# Shaping a nanobody against a DtxR family regulator

We began with a nanobody that had no settled place on its target, a DtxR family transcriptional regulator from a Clostridiales bacterium.

The target sequence: MKIREAVENYLEKIYIEIHKKGKVRQADICSAMHYSRPTVSIMLRDLRDKGYIHIDEKGFLSLTEKGTEIAGRVFERHCIIAAVLMFWGVTEETAMEDACKIEHDISDESFESIRKYYQNIKKCNHTDKMQ

The starting nanobody: QVQLQESGGGLVQPGGSLRLSCAASGDFFIMYPVGWYRQAPGHQRELVAVKGITTPPQYTESVKGRFTISRDNARKMVYLQMNSLKPEDTAVYYCNADVVDLSGGPYRFGEYWGQGTQVTVSS

Predicted complex (target, then binder):
Amino acid sequence: MKIREAVENYLEKIYIEIHKKGKVRQADICSAMHYSRPTVSIMLRDLRDKGYIHIDEKGFLSLTEKGTEIAGRVFERHCIIAAVLMFWGVTEETAMEDACKIEHDISDESFESIRKYYQNIKKCNHTDKMQ
Amino acid sequence: QVQLQESGGGLVQPGGSLRLSCAASGDFFIMYPVGWYRQAPGHQRELVAVKGITTPPQYTESVKGRFTISRDNARKMVYLQMNSLKPEDTAVYYCNADVVDLSGGPYRFGEYWGQGTQVTVSS
């Protein structure tokens, strides 16, 4: 069972949608994730009960400190993996989609190696490549 | 278009302090990662410090305990506080950031470098 992955996916999506739209409701998450209202409602209630999100009386979502830490970390990991894929020649759109898949399936050890690789290619190359 | 502009460099005596600033301009969602690199004449550019959104900053060994990277996302600013400066810290310092723009459809990435600010540590 991949409950941790589902939690992380929802929290990241909420994080992104709040930054895009400012005010976000369940319907926005349904649209963004292409999931049914009952499916999303069950997960959002679970996330609220576990202390990852708040849902106000008007139905607006926000992240708690605990939720923000998880969402921000997952987003950062996705961005680093995508940047490496783009350095290797993957298009931006494909890199973002594949980074999401890769992040969920690799260990922290593998991710740290990727992060160090990214830091190294930046320090060695950047003035000369002008990208 | 996004631009990064460094400021705060200058001439300082050994043991002194400087605070570098990097101002980001343009329409974008977030900078990640943000970092400072430096290049002395005849040397390759090297990482000095890097900071993610939520993760602790990382520093090259020679500056640990002396330099502090920080960021202010609301003002789109990145800072490098440099204390206990040594002649070996003399270099051009560059601000670097990856910028993510979520305002359009698919994610859009841009990597940006500032033009650099000179730091000179000499008596």

Every structure and binding outcome here was predicted by computer, and none was measured. Each trial mutated the parent, meaning the best nanobody up to that point. Numbering runs sequentially along each chain, without an antibody scheme.

## Trial 1: T54Q

T54Q replaced a CDR2 threonine, whose partners were uncertain, with the longer glutamine. The model said this weakened the interface, so the parent stayed. The variant had no dependable placement either, leaving no contacts to explain the loss.

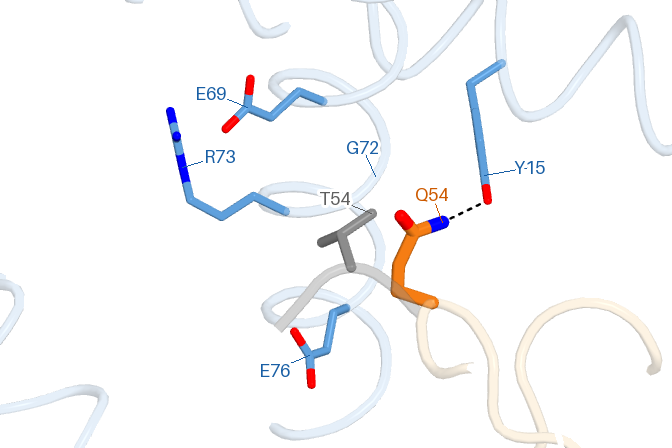
T54Q near target Y15, E69, G72, R73 and E76, with the old side chain gray, the new one orange and target residues blue. Here and below, any dashes link polar atoms that lie close in one sampled model; only those that persist from model to model count as bonds in the text.

## Trial 2: T54I

T54I gave the same unplaced threonine's position a hydrophobic side chain, keeping the branching. The predicted call was reduced binding. The pose remained uncertain, so we could only guess that threonine's small size or hydroxyl suited this position.

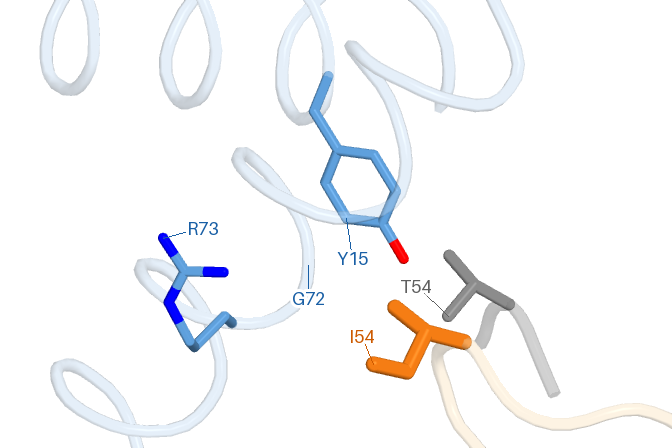
T54I near target Y15, G72 and R73, with the parent laid onto the new pose.

## Trial 3: P33S

P33S exchanged a rigid CDR1 proline, again without reliable contacts, for a flexible serine. In the prediction, this variant performed on par with the parent. It found no settled pose and was left behind.

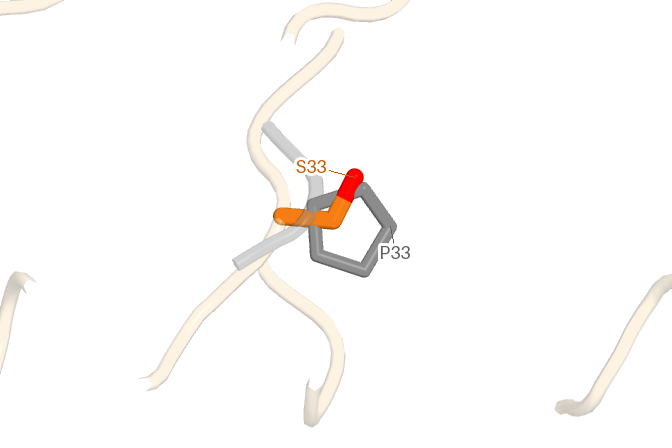
P33S, with the parent laid onto the new pose and no target residue close enough to draw.

## Trial 4: D98T and L102I

In CDR3, where partners were equally unclear, D98T removed a negative charge and L102I moved a side-chain branch. The model said the pair weakened the interface. With no trustworthy pose, neither the cause nor the responsible mutation could be identified.

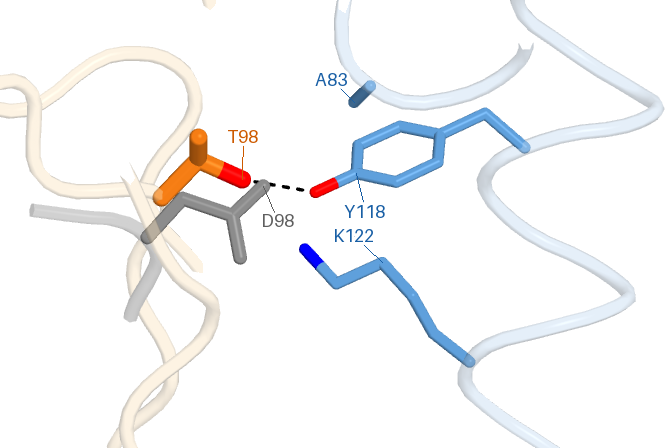
D98T near target A83, Y118 and K122.

## Trial 5: Q58D

Q58D put a short acid in place of a CDR2 glutamine with no established partner. The predicted call was enhanced binding, and this became the parent. D58 formed salt bridges with the target's R115 and K116. Those neighboring positive charges on a helix plausibly gave the nanobody an anchor.

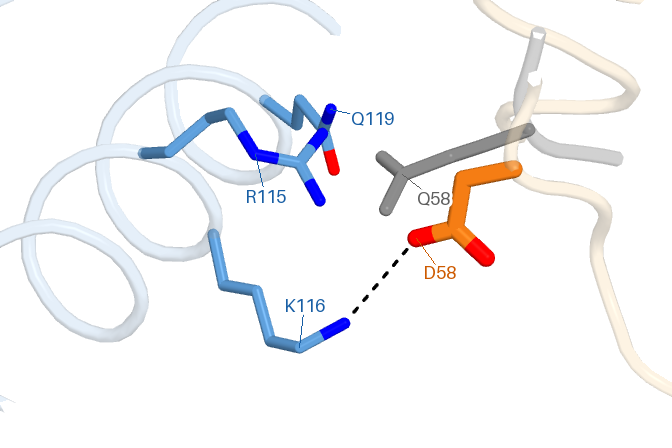
Q58D near target R115, K116 and Q119.

## Trial 6: F28S

F28S turned a CDR1 phenylalanine, which had no consistent contact with the target, into a small polar serine. The variant was predicted to perform far better than the parent, and S28 was carried forward with D58.

S28 hydrogen-bonded to the backbone of target K20, and the nanobody shifted. Its I30 settled against target Y15 and H19, and its Y37 moved from target K123 to H126. Meanwhile, its F29 left target H19 and its E111 stopped resting on target K122. The gain probably reflected this reseating as well as the new bond.

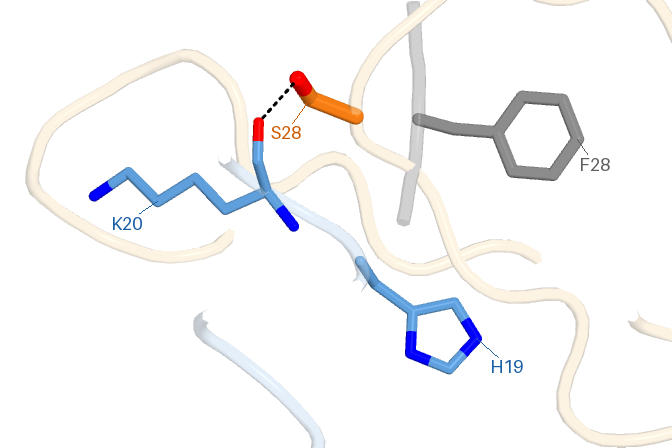
F28S near target H19 and K20, with the parent laid onto the new pose.

## Trial 7: G52H

G52H added a ring at a CDR2 glycine that only grazed target E76. The model said this weakened the interface. H52 lay against target E76 and R115 and hydrogen-bonded to both, but the nanobody's T55 lost its backbone hydrogen bond to that glutamate. The added side chain seemingly disturbed a loop arrangement worth more than the new contacts.

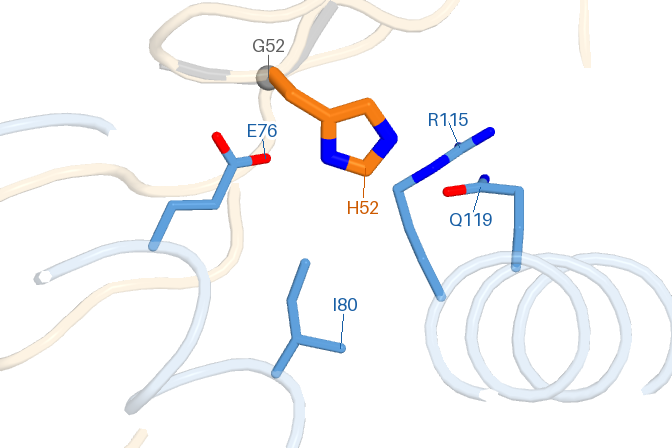
G52H near target E76, I80, R115 and Q119.

## Trial 8: Y107I

Y107I shrank a CDR3 tyrosine that rested on target I16 and M96. The predicted call was essentially unchanged binding, and the parent stayed. I107 only brushed target E92 and M96, which suggested that the tyrosine's packing had contributed little.

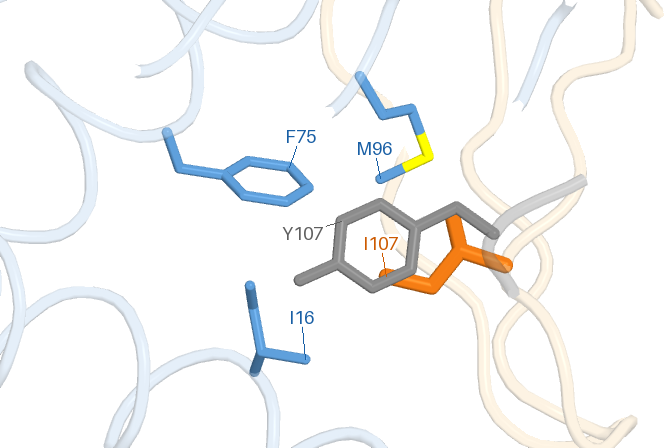
Y107I near target I16, F75 and M96.

## Trial 9: I30D

I30D placed an acid where CDR1's isoleucine nestled against target Y15, H19 and F75. This variant was predicted to perform far worse than the parent.

D30 merely skimmed target Y15 and H19, and the pose shifted so that the nanobody's M31 took over all three rings. The bond from S28 to target K20 disappeared, as did the packing of Y32 against target C79 and Y37 against target H126. An aromatic patch probably could not repay the cost of stripping water from a carboxylate.

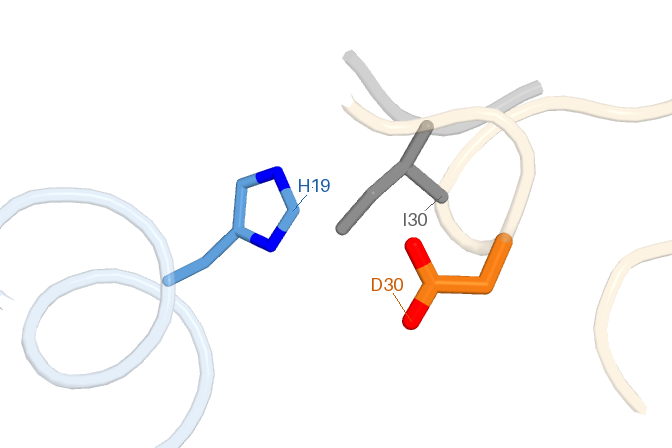
I30D near target H19, with the parent laid onto the new pose.

## Trial 10: V50K and T55E

V50K and T55E introduced opposite charges into CDR2. V50 had just reached target Q119, while T55 leaned on target R115 and hydrogen-bonded to target E76 through both backbone and side chain. The model said the pair greatly weakened the interface.

K50 lay against target Q119. E55 made a salt bridge with target R115, but faced target E76 with a like charge instead of hydrogen bonds. Some contacts formed elsewhere, while the nanobody's T54 left target R73 and its N96 lost a bond to target K122. Repulsion was a plausible cause, though neither mutation was tried alone.

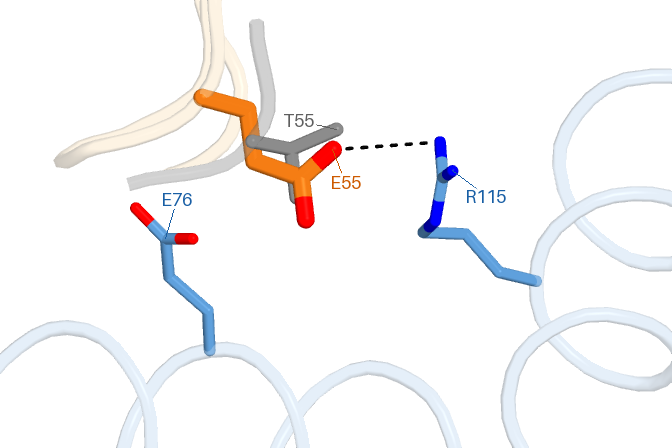
T55E near target E76 and R115.

## Trial 11: I30V and Y32R

In CDR1, I30V shortened the isoleucine on target Y15, H19 and F75, while Y32R replaced a tyrosine lying against target C79, I80 and Y118. The predicted call was sharply reduced binding.

V30 no longer reached target Y15, and R32 kept only target C79. The nanobody also lost the bond from N96 to target K122 and the contact of F109 with target A82. Thinner packing and a charge on a nonpolar surface could both have contributed.

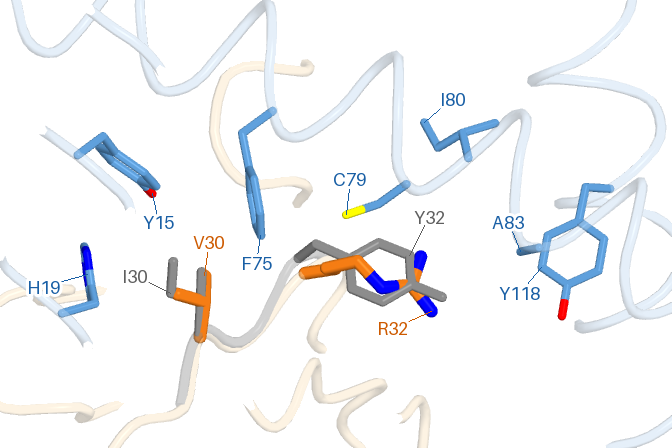
Y32R and I30V near target Y15, H19, F75, C79, I80, A83 and Y118.

## Trial 12: S28Q and F109Y

S28Q lengthened the serine bonded to the backbone of target K20. F109Y added a hydroxyl to a CDR3 phenylalanine that sat among target C79, A82, M86, E92 and M96, its backbone hydrogen-bonded to that glutamate. In the prediction, the variant performed far worse than the parent.

Q28 kept its bond and added packing against target K20, while Y109 lost only target A82. These small changes hardly explained the drop. A buried hydroxyl may have been costly, but the glutamine could not be ruled out.

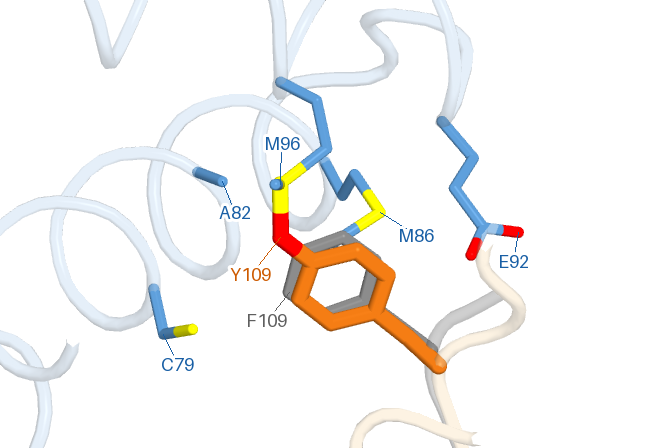
F109Y near target C79, A82, M86, E92 and M96.

## Trial 13: V50Q

V50Q gave a neutral amide to the CDR2 position that grazed target Q119. The model said the interface stayed about as strong, so the parent was kept. Q50 lightly touched target Q119 and K122, and the nanobody's P33 came against target Y118 and K122. Position 50 apparently had room for a longer, uncharged residue.

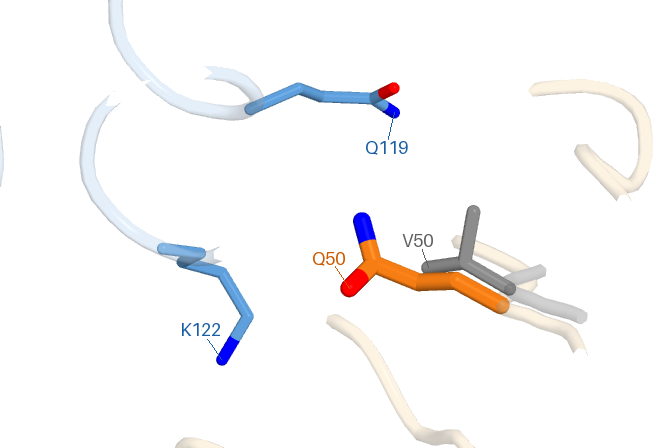
V50Q near target Q119 and K122.

## Trial 14: I30Y

I30Y put an aromatic ring where isoleucine met target Y15, H19 and F75. The predicted call was much weaker binding. Y30 kept target Y15 and F75 but traded H19 for E76. The nanobody lost the bond from S28 to target K20 and the backbone bond from T55 to target E76, and its R45 replaced Y37 against target H126. Tyrosine was probably too bulky to fit without disturbing other contacts.

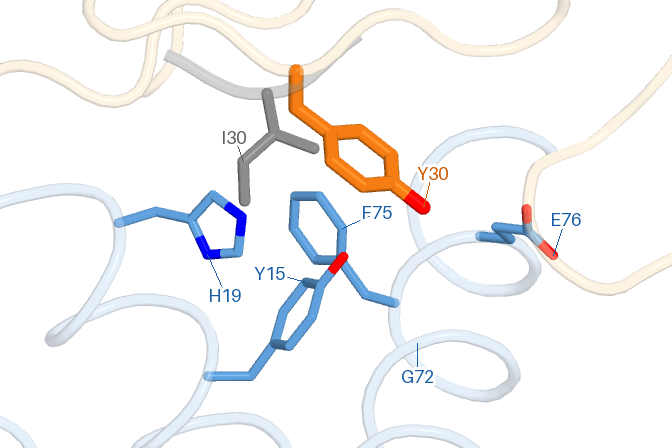
I30Y near target Y15, H19, G72, F75 and E76.

## Trial 15: F109I

F109I exchanged the ring among target C79, A82, M86, E92 and M96 for a smaller, branched side chain. This variant was predicted to perform far worse than the parent. I109 kept the backbone bond to target E92, but packed against only target M86 and M96. Farther away, the nanobody's Y37 and W113 left target H126, and its T54 lost a hydrogen bond to target E76. Hydrophobicity alone seemed insufficient without the ring's breadth.

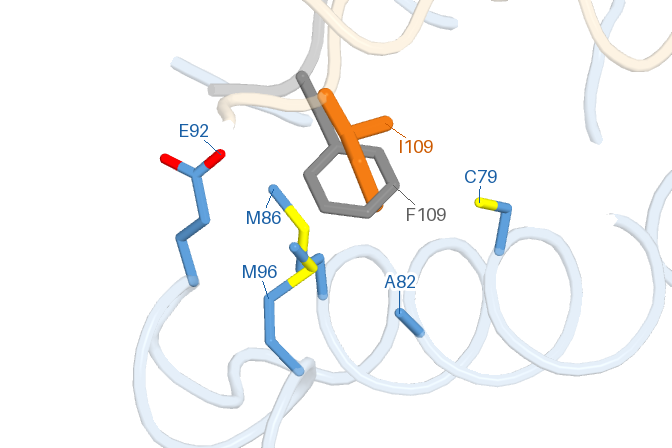
F109I near target C79, A82, M86, E92 and M96.

## Trial 16: G52D

G52D put an acid at the CDR2 glycine that skimmed target E76. The model said this severely weakened the interface, and it could no longer place the nanobody reliably. Repulsion from target E76 was possible, but since histidine had also lost ground, limited room was the likelier shared problem.

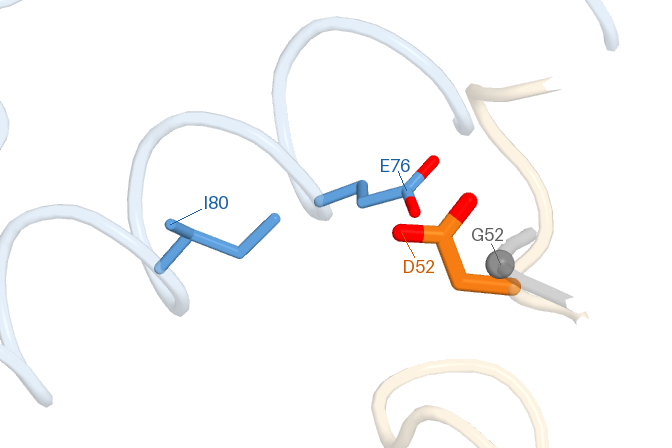
G52D near target E76 and I80, with the variant laid onto the parent's pose.

## Trial 17: T55S and F109L

T55S removed a methyl from the threonine that bonded to target E76 and leaned on target R115. F109L removed the ring seated among target C79, A82, M86, E92 and M96. The predicted call was reduced binding.

S55 scarcely reached target E76, and its neighbor T54 lost its hold on target R73 and E76. L109 kept its backbone bond and still met target A82, M86 and M96, but not C79. Either a looser CDR2 or a less filled hydrophobic patch could have been responsible.

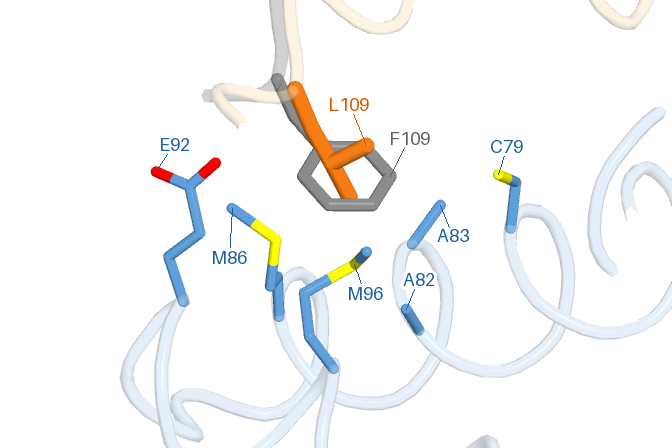
F109L near target C79, A82, A83, M86, E92 and M96.

## Trial 18: P33Y and G105R

P33Y enlarged a CDR1 proline that only brushed target Y118, and G105R added a positive charge at a CDR3 glycine with no lasting target contact. The variant was predicted to perform better than the parent, and both mutations were kept.

Y33 lay against target Y118 and K122, while R105 sat near the like charge of target K20. The nanobody's T55 gained packing against target E76, and its D58 met target Q119 and regained the salt bridge to target K116, although its Y107 left target M96. The tyrosine's contacts looked more favorable than the arginine's, but neither mutation could be credited alone.

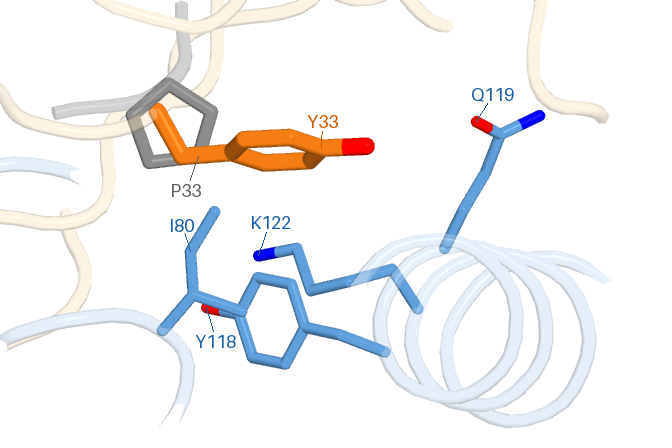
P33Y near target I80, Y118, Q119 and K122.

## F28S, P33Y, Q58D and G105R together

The best design overall carried these four mutations. It had a confidently modelled interface on a largely helical site and was predicted to bind far better than the start.

Its sequence: QVQLQESGGGLVQPGGSLRLSCAASGDSFIMYYVGWYRQAPGHQRELVAVKGITTPPDYTESVKGRFTISRDNARKMVYLQMNSLKPEDTAVYYCNADVVDLSGRPYRFGEYWGQGTQVTVSS

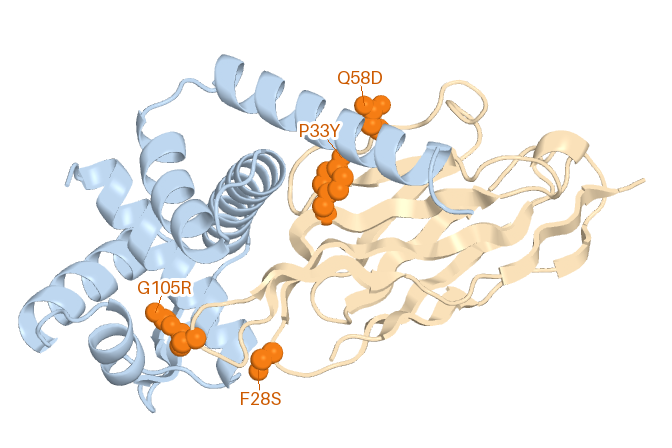
The final complex, with the target pale blue, the nanobody pale orange and side chains that differ from the start as orange spheres.

So what did this target want? The predictions favored closely fitted hydrophobic residues: isoleucine at nanobody position 30 against target Y15, H19 and F75, and phenylalanine at 109 against target C79, A82, M86 and M96. Tyrosines at 32 and 33 appeared to suit the surface around target Y118, although that evidence came from paired mutations.

They also favored polar anchors: a small serine at 28 for the backbone of target K20, and an acid at 58 near target R115 and K116. In CDR2, they favored glycine at 52 and the threonines at 54 and 55 that held target E76. The final model added untested salt bridges from R108 to target E92 and from E111 to target K122, which also paired with the nanobody's D98. Framework residues Y37 and W113 rested on target H126.

Nanobody positions 50 and 107 tolerated some change. The predictions argued against an acid or a bulky ring at 30, a side chain at 52 and a smaller residue at 109, and, less certainly, against arginine at 32 or an acid at 55 facing target E76.